The target was a glyoxalase from Betaproteobacteria.

Target sequence: MSASNVKAIPEGFHAVTPYITASDARAVIDFLKRAFDATVGECLEDGQGRIRHAQVKLGDSHLMLTDGNDECRPTPAAFYLYLTDVDSAYDRALRAGGASVMEPADQFYGDRNAGVRDKCGNTWWLATHIEDVPSEEIARRARPAGGA

Starting minibinder sequence: GKEKYFLVKRLDGEDVKGPLIEDGNLESTRENVEANLRSTRYFLKKGIELLLIFEDEKGNVLDEIESDPKLSAEENFKRMMEKIYKFVKEMAKQ

Predicted starting complex, target first:
Amino acid sequence: MSASNVKAIPEGFHAVTPYITASDARAVIDFLKRAFDATVGECLEDGQGRIRHAQVKLGDSHLMLTDGNDECRPTPAAFYLYLTDVDSAYDRALRAGGASVMEPADQFYGDRNAGVRDKCGNTWWLATHIEDVPSEEIARRARPAGGA
Amino acid sequence: GKEKYFLVKRLDGEDVKGPLIEDGNLESTRENVEANLRSTRYFLKKGIELLLIFEDEKGNVLDEIESDPKLSAEENFKRMMEKIYKFVKEMAKQ
Repeated sequence: MSASNVKAIPEGFHAVTPYITASDARAVIDFLKRAFDATVGECLEDGQGRIRHAQVKLGDSHLMLTDGNDECRPTPAAFYLYLTDVDSAYDRALRAGGASVMEPADQFYGDRNAGVRDKCGNTWWLATHIEDVPSEEIARRARPAGGA
Repeated sequence: GKEKYFLVKRLDGEDVKGPLIEDGNLESTRENVEANLRSTRYFLKKGIELLLIFEDEKGNVLDEIESDPKLSAEENFKRMMEKIYKFVKEMAKQ
């Protein structure tokens, strides 16, 4: 019997929750808020205004962030976000301070996607799924033309 | 040098700070410059008035360039691209 009604997986969380160690966690949070309408949950700061722990809700998922230091160095990461309108999201991400890694384009595997890099070096791949392509067909499309 | 430099874009009266444009590493600098150029071209093609502000990591303004409404998007992009390359080249000498 757990401690009365305590859920092992907190409500609204899933088995995997990304954890970003950032060079400037506040800047990443501000970017996510402007670009993707993320909302901030818990946010714990130290006495110097550095973020010790922050939780950010993005769509149906959560991210956690902390400011890095000499003992826990910042580690840029990459994320793949499924969104309803990749073109709009790309525009918003650039206006929020991101820089373009890749302009929106249709891919052979059924996603229309784009890429944006934030101020801290994280890569945000943005995608709208536009075609359900069976695995065998994806593999066929991926083969070099001369090798078939 | 050892200092890192940023490109700030002013869009519709709001400043947004982007990724590094010079960080002392040749490959990451190239990637960041390309990303910043791609973003700059994107905004110019949409007809947005754009101010590029070059800052050090303390936020001191080192240089800037503003789009000219009398020029085409392509002409403005060429001007801003040349400015970005010149800035990166000058900062890499330090």

Every structure and every judgment about binding here came from computation, with no experimental measurement behind it.

Mutating the binder's Arg38 to Leu, in its first helix, gave a design that ranked higher than the starting one. The arginine had rested against the target's Ser100, Val101 and Glu103 and hydrogen bonded to the backbone of Ser100 and Val101. Leucine gave up the hydrogen bonding but covered the same residues, so a compact nonpolar side chain may have been enough for this strand surface. Elsewhere, the binder's Arg41 and Lys46 formed salt bridges with the target's Glu103 and Asp91, and its Ser39 settled against Leu94. The binder's Lys17 also no longer sat near the like charge of the target's Lys119. These shifts may have outweighed the loss of a backbone hydrogen bond from binder Ala35 to Ser100 and a contact from binder Val16 to Ala96. The mutant became the parent.

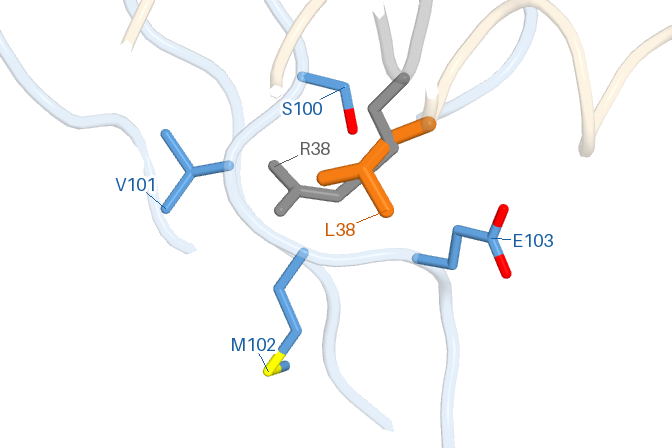
Arg38 to Leu beside Ser100, Val101, Met102 and Glu103, with the old side chain in gray, the new one in orange and target residues in blue. Only one of the repeated predictions is pictured each time, with dashes for its possible hydrogen bonds; a bond that most other predictions lack is treated as absent in the text.

Changing the binder's Tyr42 to Met, a turn further along the helix, made the predicted binding far worse. Tyrosine had lain against Tyr90, Asp91 and Leu94 on a target helix and hydrogen bonded to Asp91. With methionine, the binder could not be placed reliably. A flexible chain with neither a flat ring nor a hydrogen bond donor was probably a poor substitute, and Tyr42 was kept.

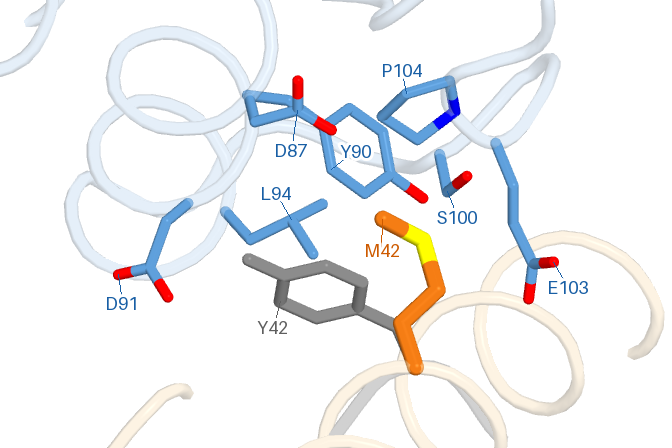
Tyr42 to Met, overlaid on the parent's pose, near the target's Tyr90, Asp91 and Leu94.

The Phe43 to Met mutant ranked far below the parent. Phenylalanine, also in the binder's first helix, had pressed against the target's Leu94 and Arg95, whereas methionine held no consistent contact. The binder's Pro19 and Ser39 also lost touch with the target's Ala99 and Leu94. Hydrophobicity alone seemed insufficient here, perhaps because a broad, rigid ring covered the leucine and the arginine's aliphatic stem better. The mutation was dropped.

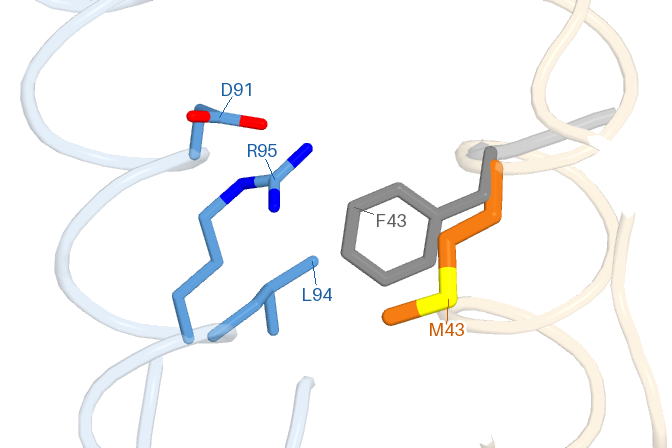
Phe43 to Met with the target's Asp91, Leu94 and Arg95.

Swapping Arg41 for His in the same helix left the ranking about where it was. The salt bridge to the target's Glu103 gave way to a glancing contact, and the binder's Pro19 came away from Ala99. That ion pair therefore looked dispensable, at least with a polar residue in its place. With nothing gained, the parent kept its arginine.

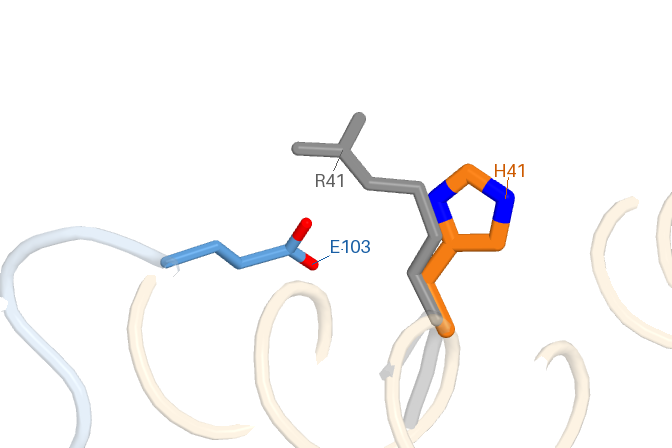
Arg41 to His opposite the target's Glu103.

Glu31 to Asp, earlier in that helix, made no real difference to predicted binding. The glutamate had only grazed the target's Arg117, and the shorter aspartate had no stable partner. The contact between binder Pro19 and target Ala99 was lost again. Opposite charges so loosely associated probably contributed little, and the parent stayed as it was.

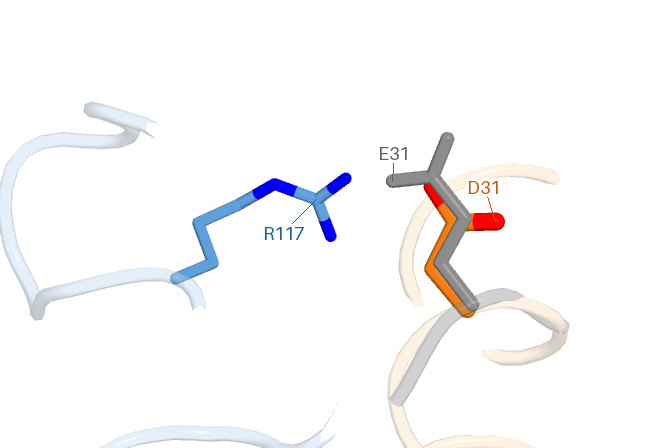
Glu31 to Asp near the target's Arg117.

With Leu11 mutated to Asp in the binder's first strand, the design was predicted to bind much worse. Leucine had only brushed the target's Arg95 in the parent, yet the mutant had no dependable bound arrangement, even though aspartate could in principle pair with arginine. So faint a contact did not explain the result. Aspartate is poorly suited to strands and may have unsettled the binder's own structure. Leucine was retained.

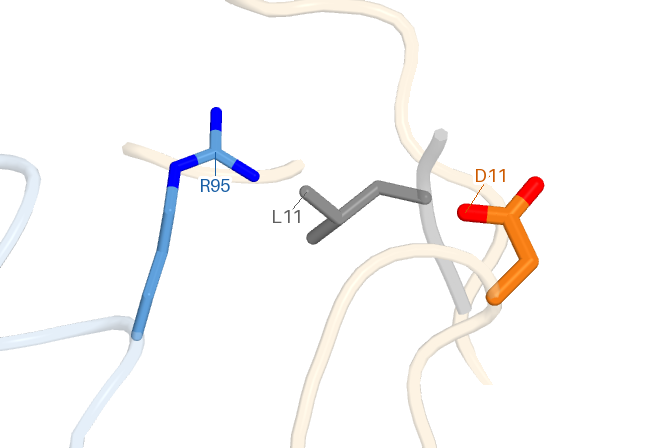
Leu11 to Asp near the target's Arg95.

Replacing Val16 with Trp in the binder's second strand sent the design far down the ranking. Valine had leaned on the target's Arg95. Tryptophan did so too and added a hydrogen bond to that residue's backbone, while the binder's Pro19 lost Ala99. These contacts offered no clear reason for so large a fall, although the bulky indole may have fitted awkwardly where a small, branched residue had sat. The mutant was set aside.

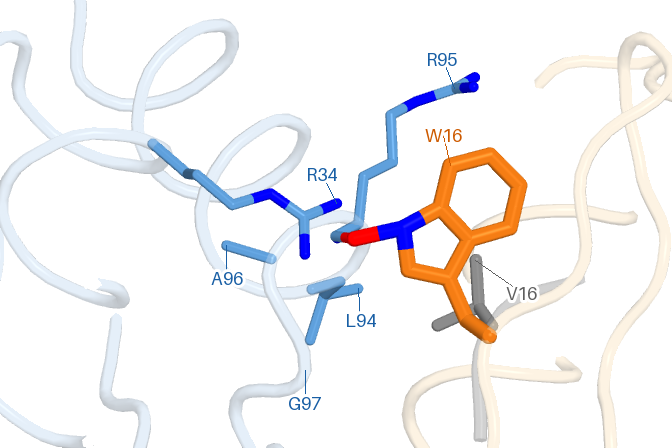
Val16 to Trp among the target's Arg34, Leu94, Arg95, Ala96 and Gly97.

The binder's Tyr42 to Arg mutant ranked far lower than the parent. In place of tyrosine's contacts with the target's Tyr90, Asp91 and Leu94, there was no trustworthy pose at all. Arginine might have paired with Asp91, but a long charged chain was presumably a poor cover for the neighboring nonpolar surface. Together with the methionine result, this suggested a need for an aromatic ring. Tyrosine stayed.

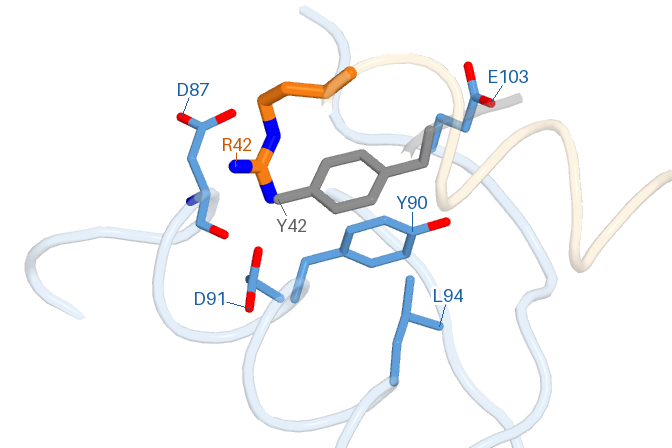
Tyr42 to Arg, superimposed on the parent's pose, beside the target's Asp87, Tyr90, Asp91, Leu94 and Glu103.

Predicted binding dropped sharply when the binder's Arg41 was changed to Leu. The salt bridge with the target's Glu103 shrank to a slight touch. Histidine had lost the same bridge at no apparent cost, so that loss alone could not account for the drop. One possibility was that this helix position, beside a carboxylate, needed a polar side chain. The mutation was not carried forward.

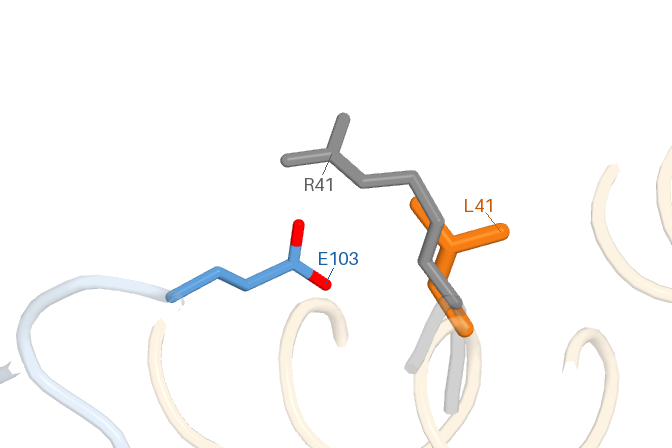
Arg41 to Leu opposite the target's Glu103.

Ala35 to Tyr, in the binder's first helix, ranked much lower than the parent. Alanine's methyl group had nestled against the target's Ala99 and Ser100, and with tyrosine no convincing complex emerged. The helix probably approached the target's strand too closely here to leave room for a ring. The parent was unchanged.

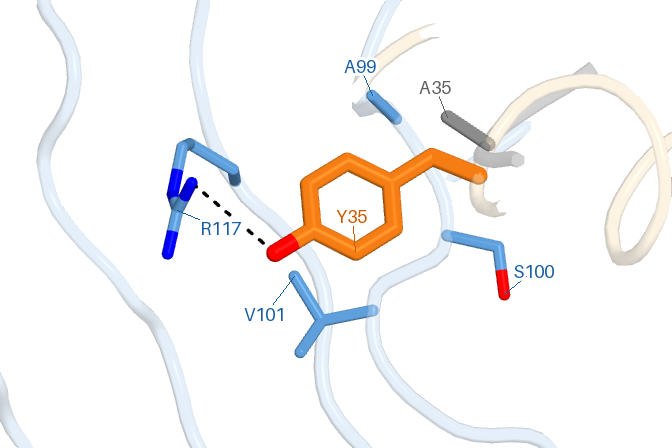
Ala35 to Tyr by the target's Ala99, Ser100, Val101 and Arg117.

The binder's Ala35 to Leu mutant was also predicted to bind far worse. The close fit against the target's Ala99 and Ser100 was again replaced by an uncertain placement of the whole binder. Since leucine is nonpolar and comfortable in helices, size was the likeliest problem shared with tyrosine. Alanine was kept.

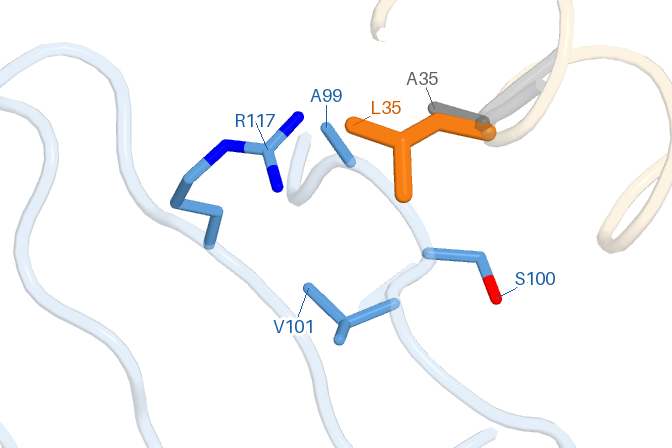
Ala35 to Leu, laid over the parent's pose, by the target's Ala99, Ser100, Val101 and Arg117.

Mutating the binder's Tyr42 to Trp improved the predicted binding. Tryptophan preserved the contacts with the target's Tyr90, Asp91 and Leu94, still hydrogen bonded to Asp91, and reached further to Asp87 and Pro104. Unlike methionine or arginine, it offered an aromatic face together with a hydrogen bond donor, and its larger ring system appeared to fill the site more fully. The gain came despite the binder's Lys46 losing its salt bridge to Asp91 and its Pro19 leaving Ala99. This mutant, carrying Leu38 and Trp42, became the parent.

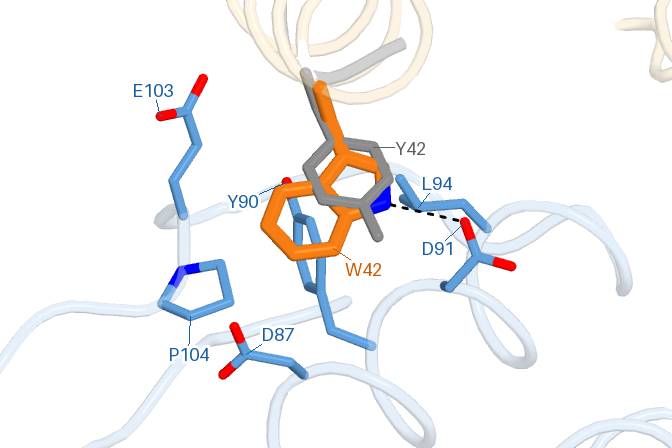
Tyr42 to Trp amid the target's Asp87, Tyr90, Asp91, Leu94, Glu103 and Pro104.

Lys46 to Tyr, near the end of the binder's first helix, ranked far below the new parent. The lysine by then scarcely reached the target's Asp91, but the tyrosine mutant could not be positioned with any confidence. The lost contact was too slight to explain this. A positive charge may still have helped near the acidic Asp87 and Asp91, or the ring may have crowded its neighbors. Lysine remained.

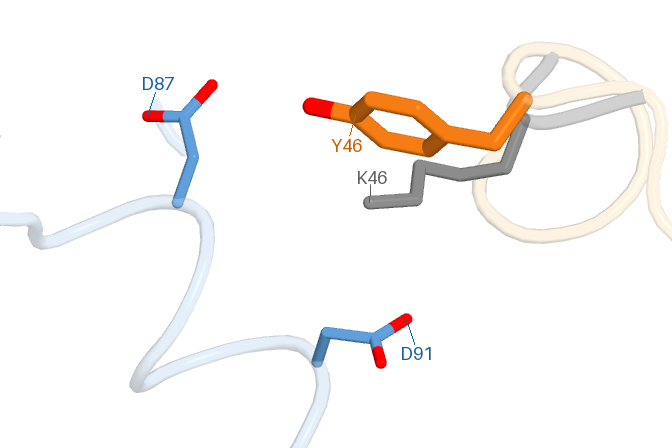
Lys46 to Tyr, placed on the parent's pose, near the target's Asp87 and Asp91.

The ranking hardly moved when Tyr85 was changed to Arg in the binder's second helix. Neither residue made lasting contact with the target, which probably explained why so large a chemical change went unnoticed. The mutation was not adopted.

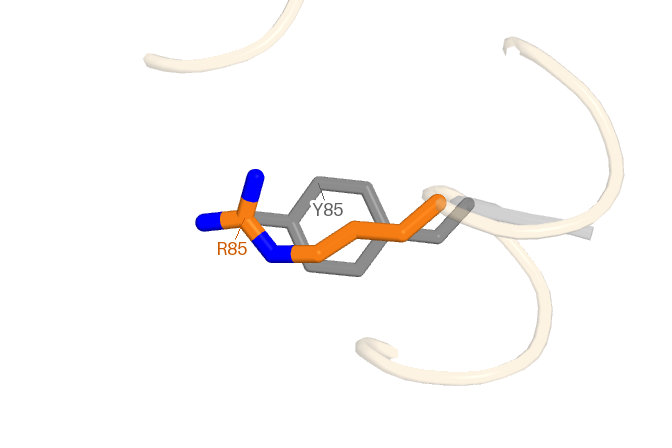
Tyr85 to Arg, with no target residue near enough to be drawn.

Reversing a charge in the binder's second strand, Glu14 to Lys, left predicted binding essentially unchanged. Glutamate had formed a salt bridge with the target's Arg95, while lysine found no regular partner. The bridge seemed to add little, perhaps because the binder's Asp12 could also pair with that arginine. The parent kept Glu14.

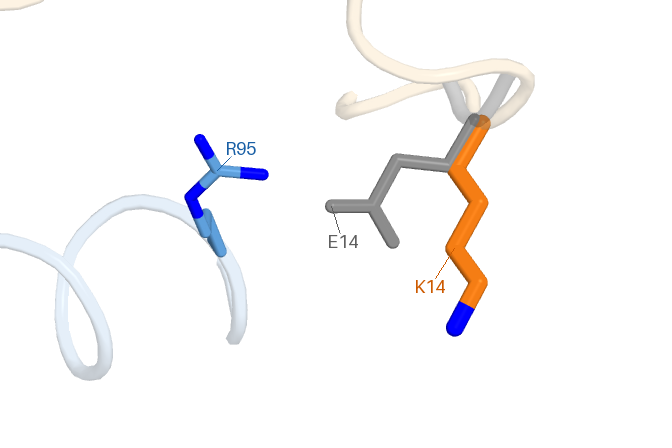
Glu14 to Lys near the target's Arg95.

The Thr40 to Val mutant ranked level with the parent. Although this position lay among interface residues in the binder's first helix, neither side chain engaged the target consistently. Trading a hydroxyl for a methyl preserved the shape, and the accompanying loss of contact between binder Ser39 and target Leu94 carried no evident penalty. Threonine was left in place.

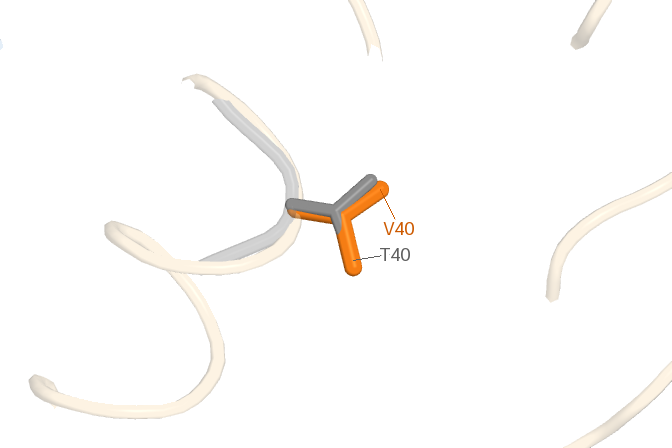
Thr40 to Val, with no target residue within drawing range.

Trimming Ile48 to Val, in a binder loop, gave about the same predicted binding. Isoleucine had just skimmed the target's Arg95, and the shorter valine had no persistent contact. The binder's Pro19 regained Ala99, a contact that had come and gone without tracking the outcomes. The mutation was not kept.

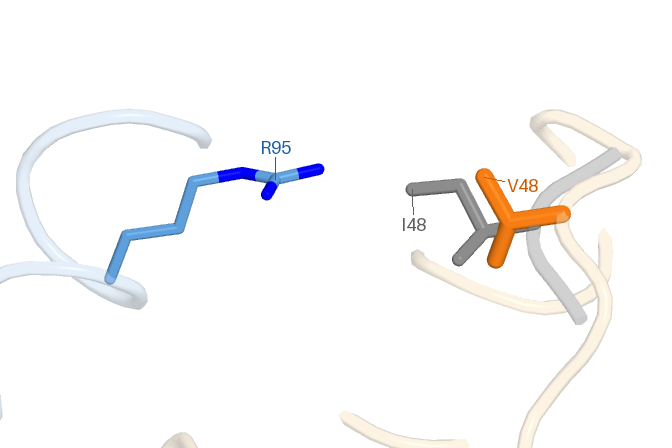
Ile48 to Val near the target's Arg95.

The best design overall carried Arg38 to Leu and Tyr42 to Trp. It ranked far higher than the starting design, and its interface was predicted with confidence.

Final sequence: GKEKYFLVKRLDGEDVKGPLIEDGNLESTRENVEANLLSTRWFLKKGIELLLIFEDEKGNVLDEIESDPKLSAEENFKRMMEKIYKFVKEMAKQ

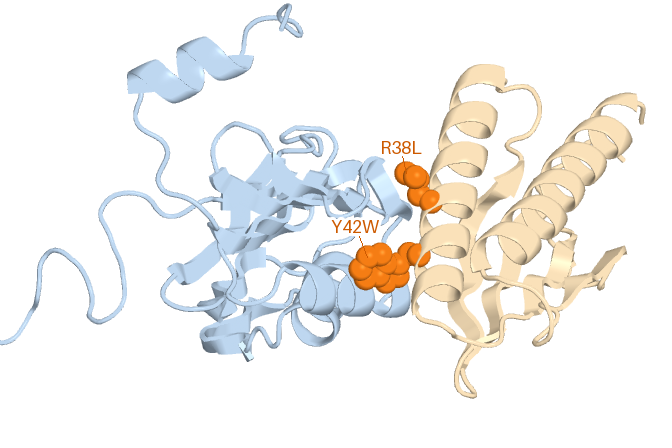
The final complex, with the target in pale blue, the binder in pale orange and the side chains that differ from the start as orange spheres.

The predictions favored a binder helix lying across the target's surface from Asp87 to Pro104, anchored by aromatic residues. Binder position 42 did best with tryptophan, spanning Asp87, Tyr90, Asp91, Leu94 and Pro104 and hydrogen bonding to Asp91, while position 43 preferred phenylalanine against Leu94 and Arg95. Position 38 favored leucine over arginine against Ser100 and Glu103, and position 35 called for a small residue such as alanine against Ala99.

Around this core, the binder's Asp12 and Glu14 paired with the target's Arg95, and its Arg41 and Lys45 with Glu103. The bridges from positions 14 and 41 could each be lost without a predicted cost, though position 41 accepted polar histidine and not leucine. The predictions argued against the flexible replacements tried at 42 and 43, bulk at 35 or 16, aspartate at 11 and tyrosine at 46. They favored keeping Leu11 and Lys46 even though both made little direct contact with the target.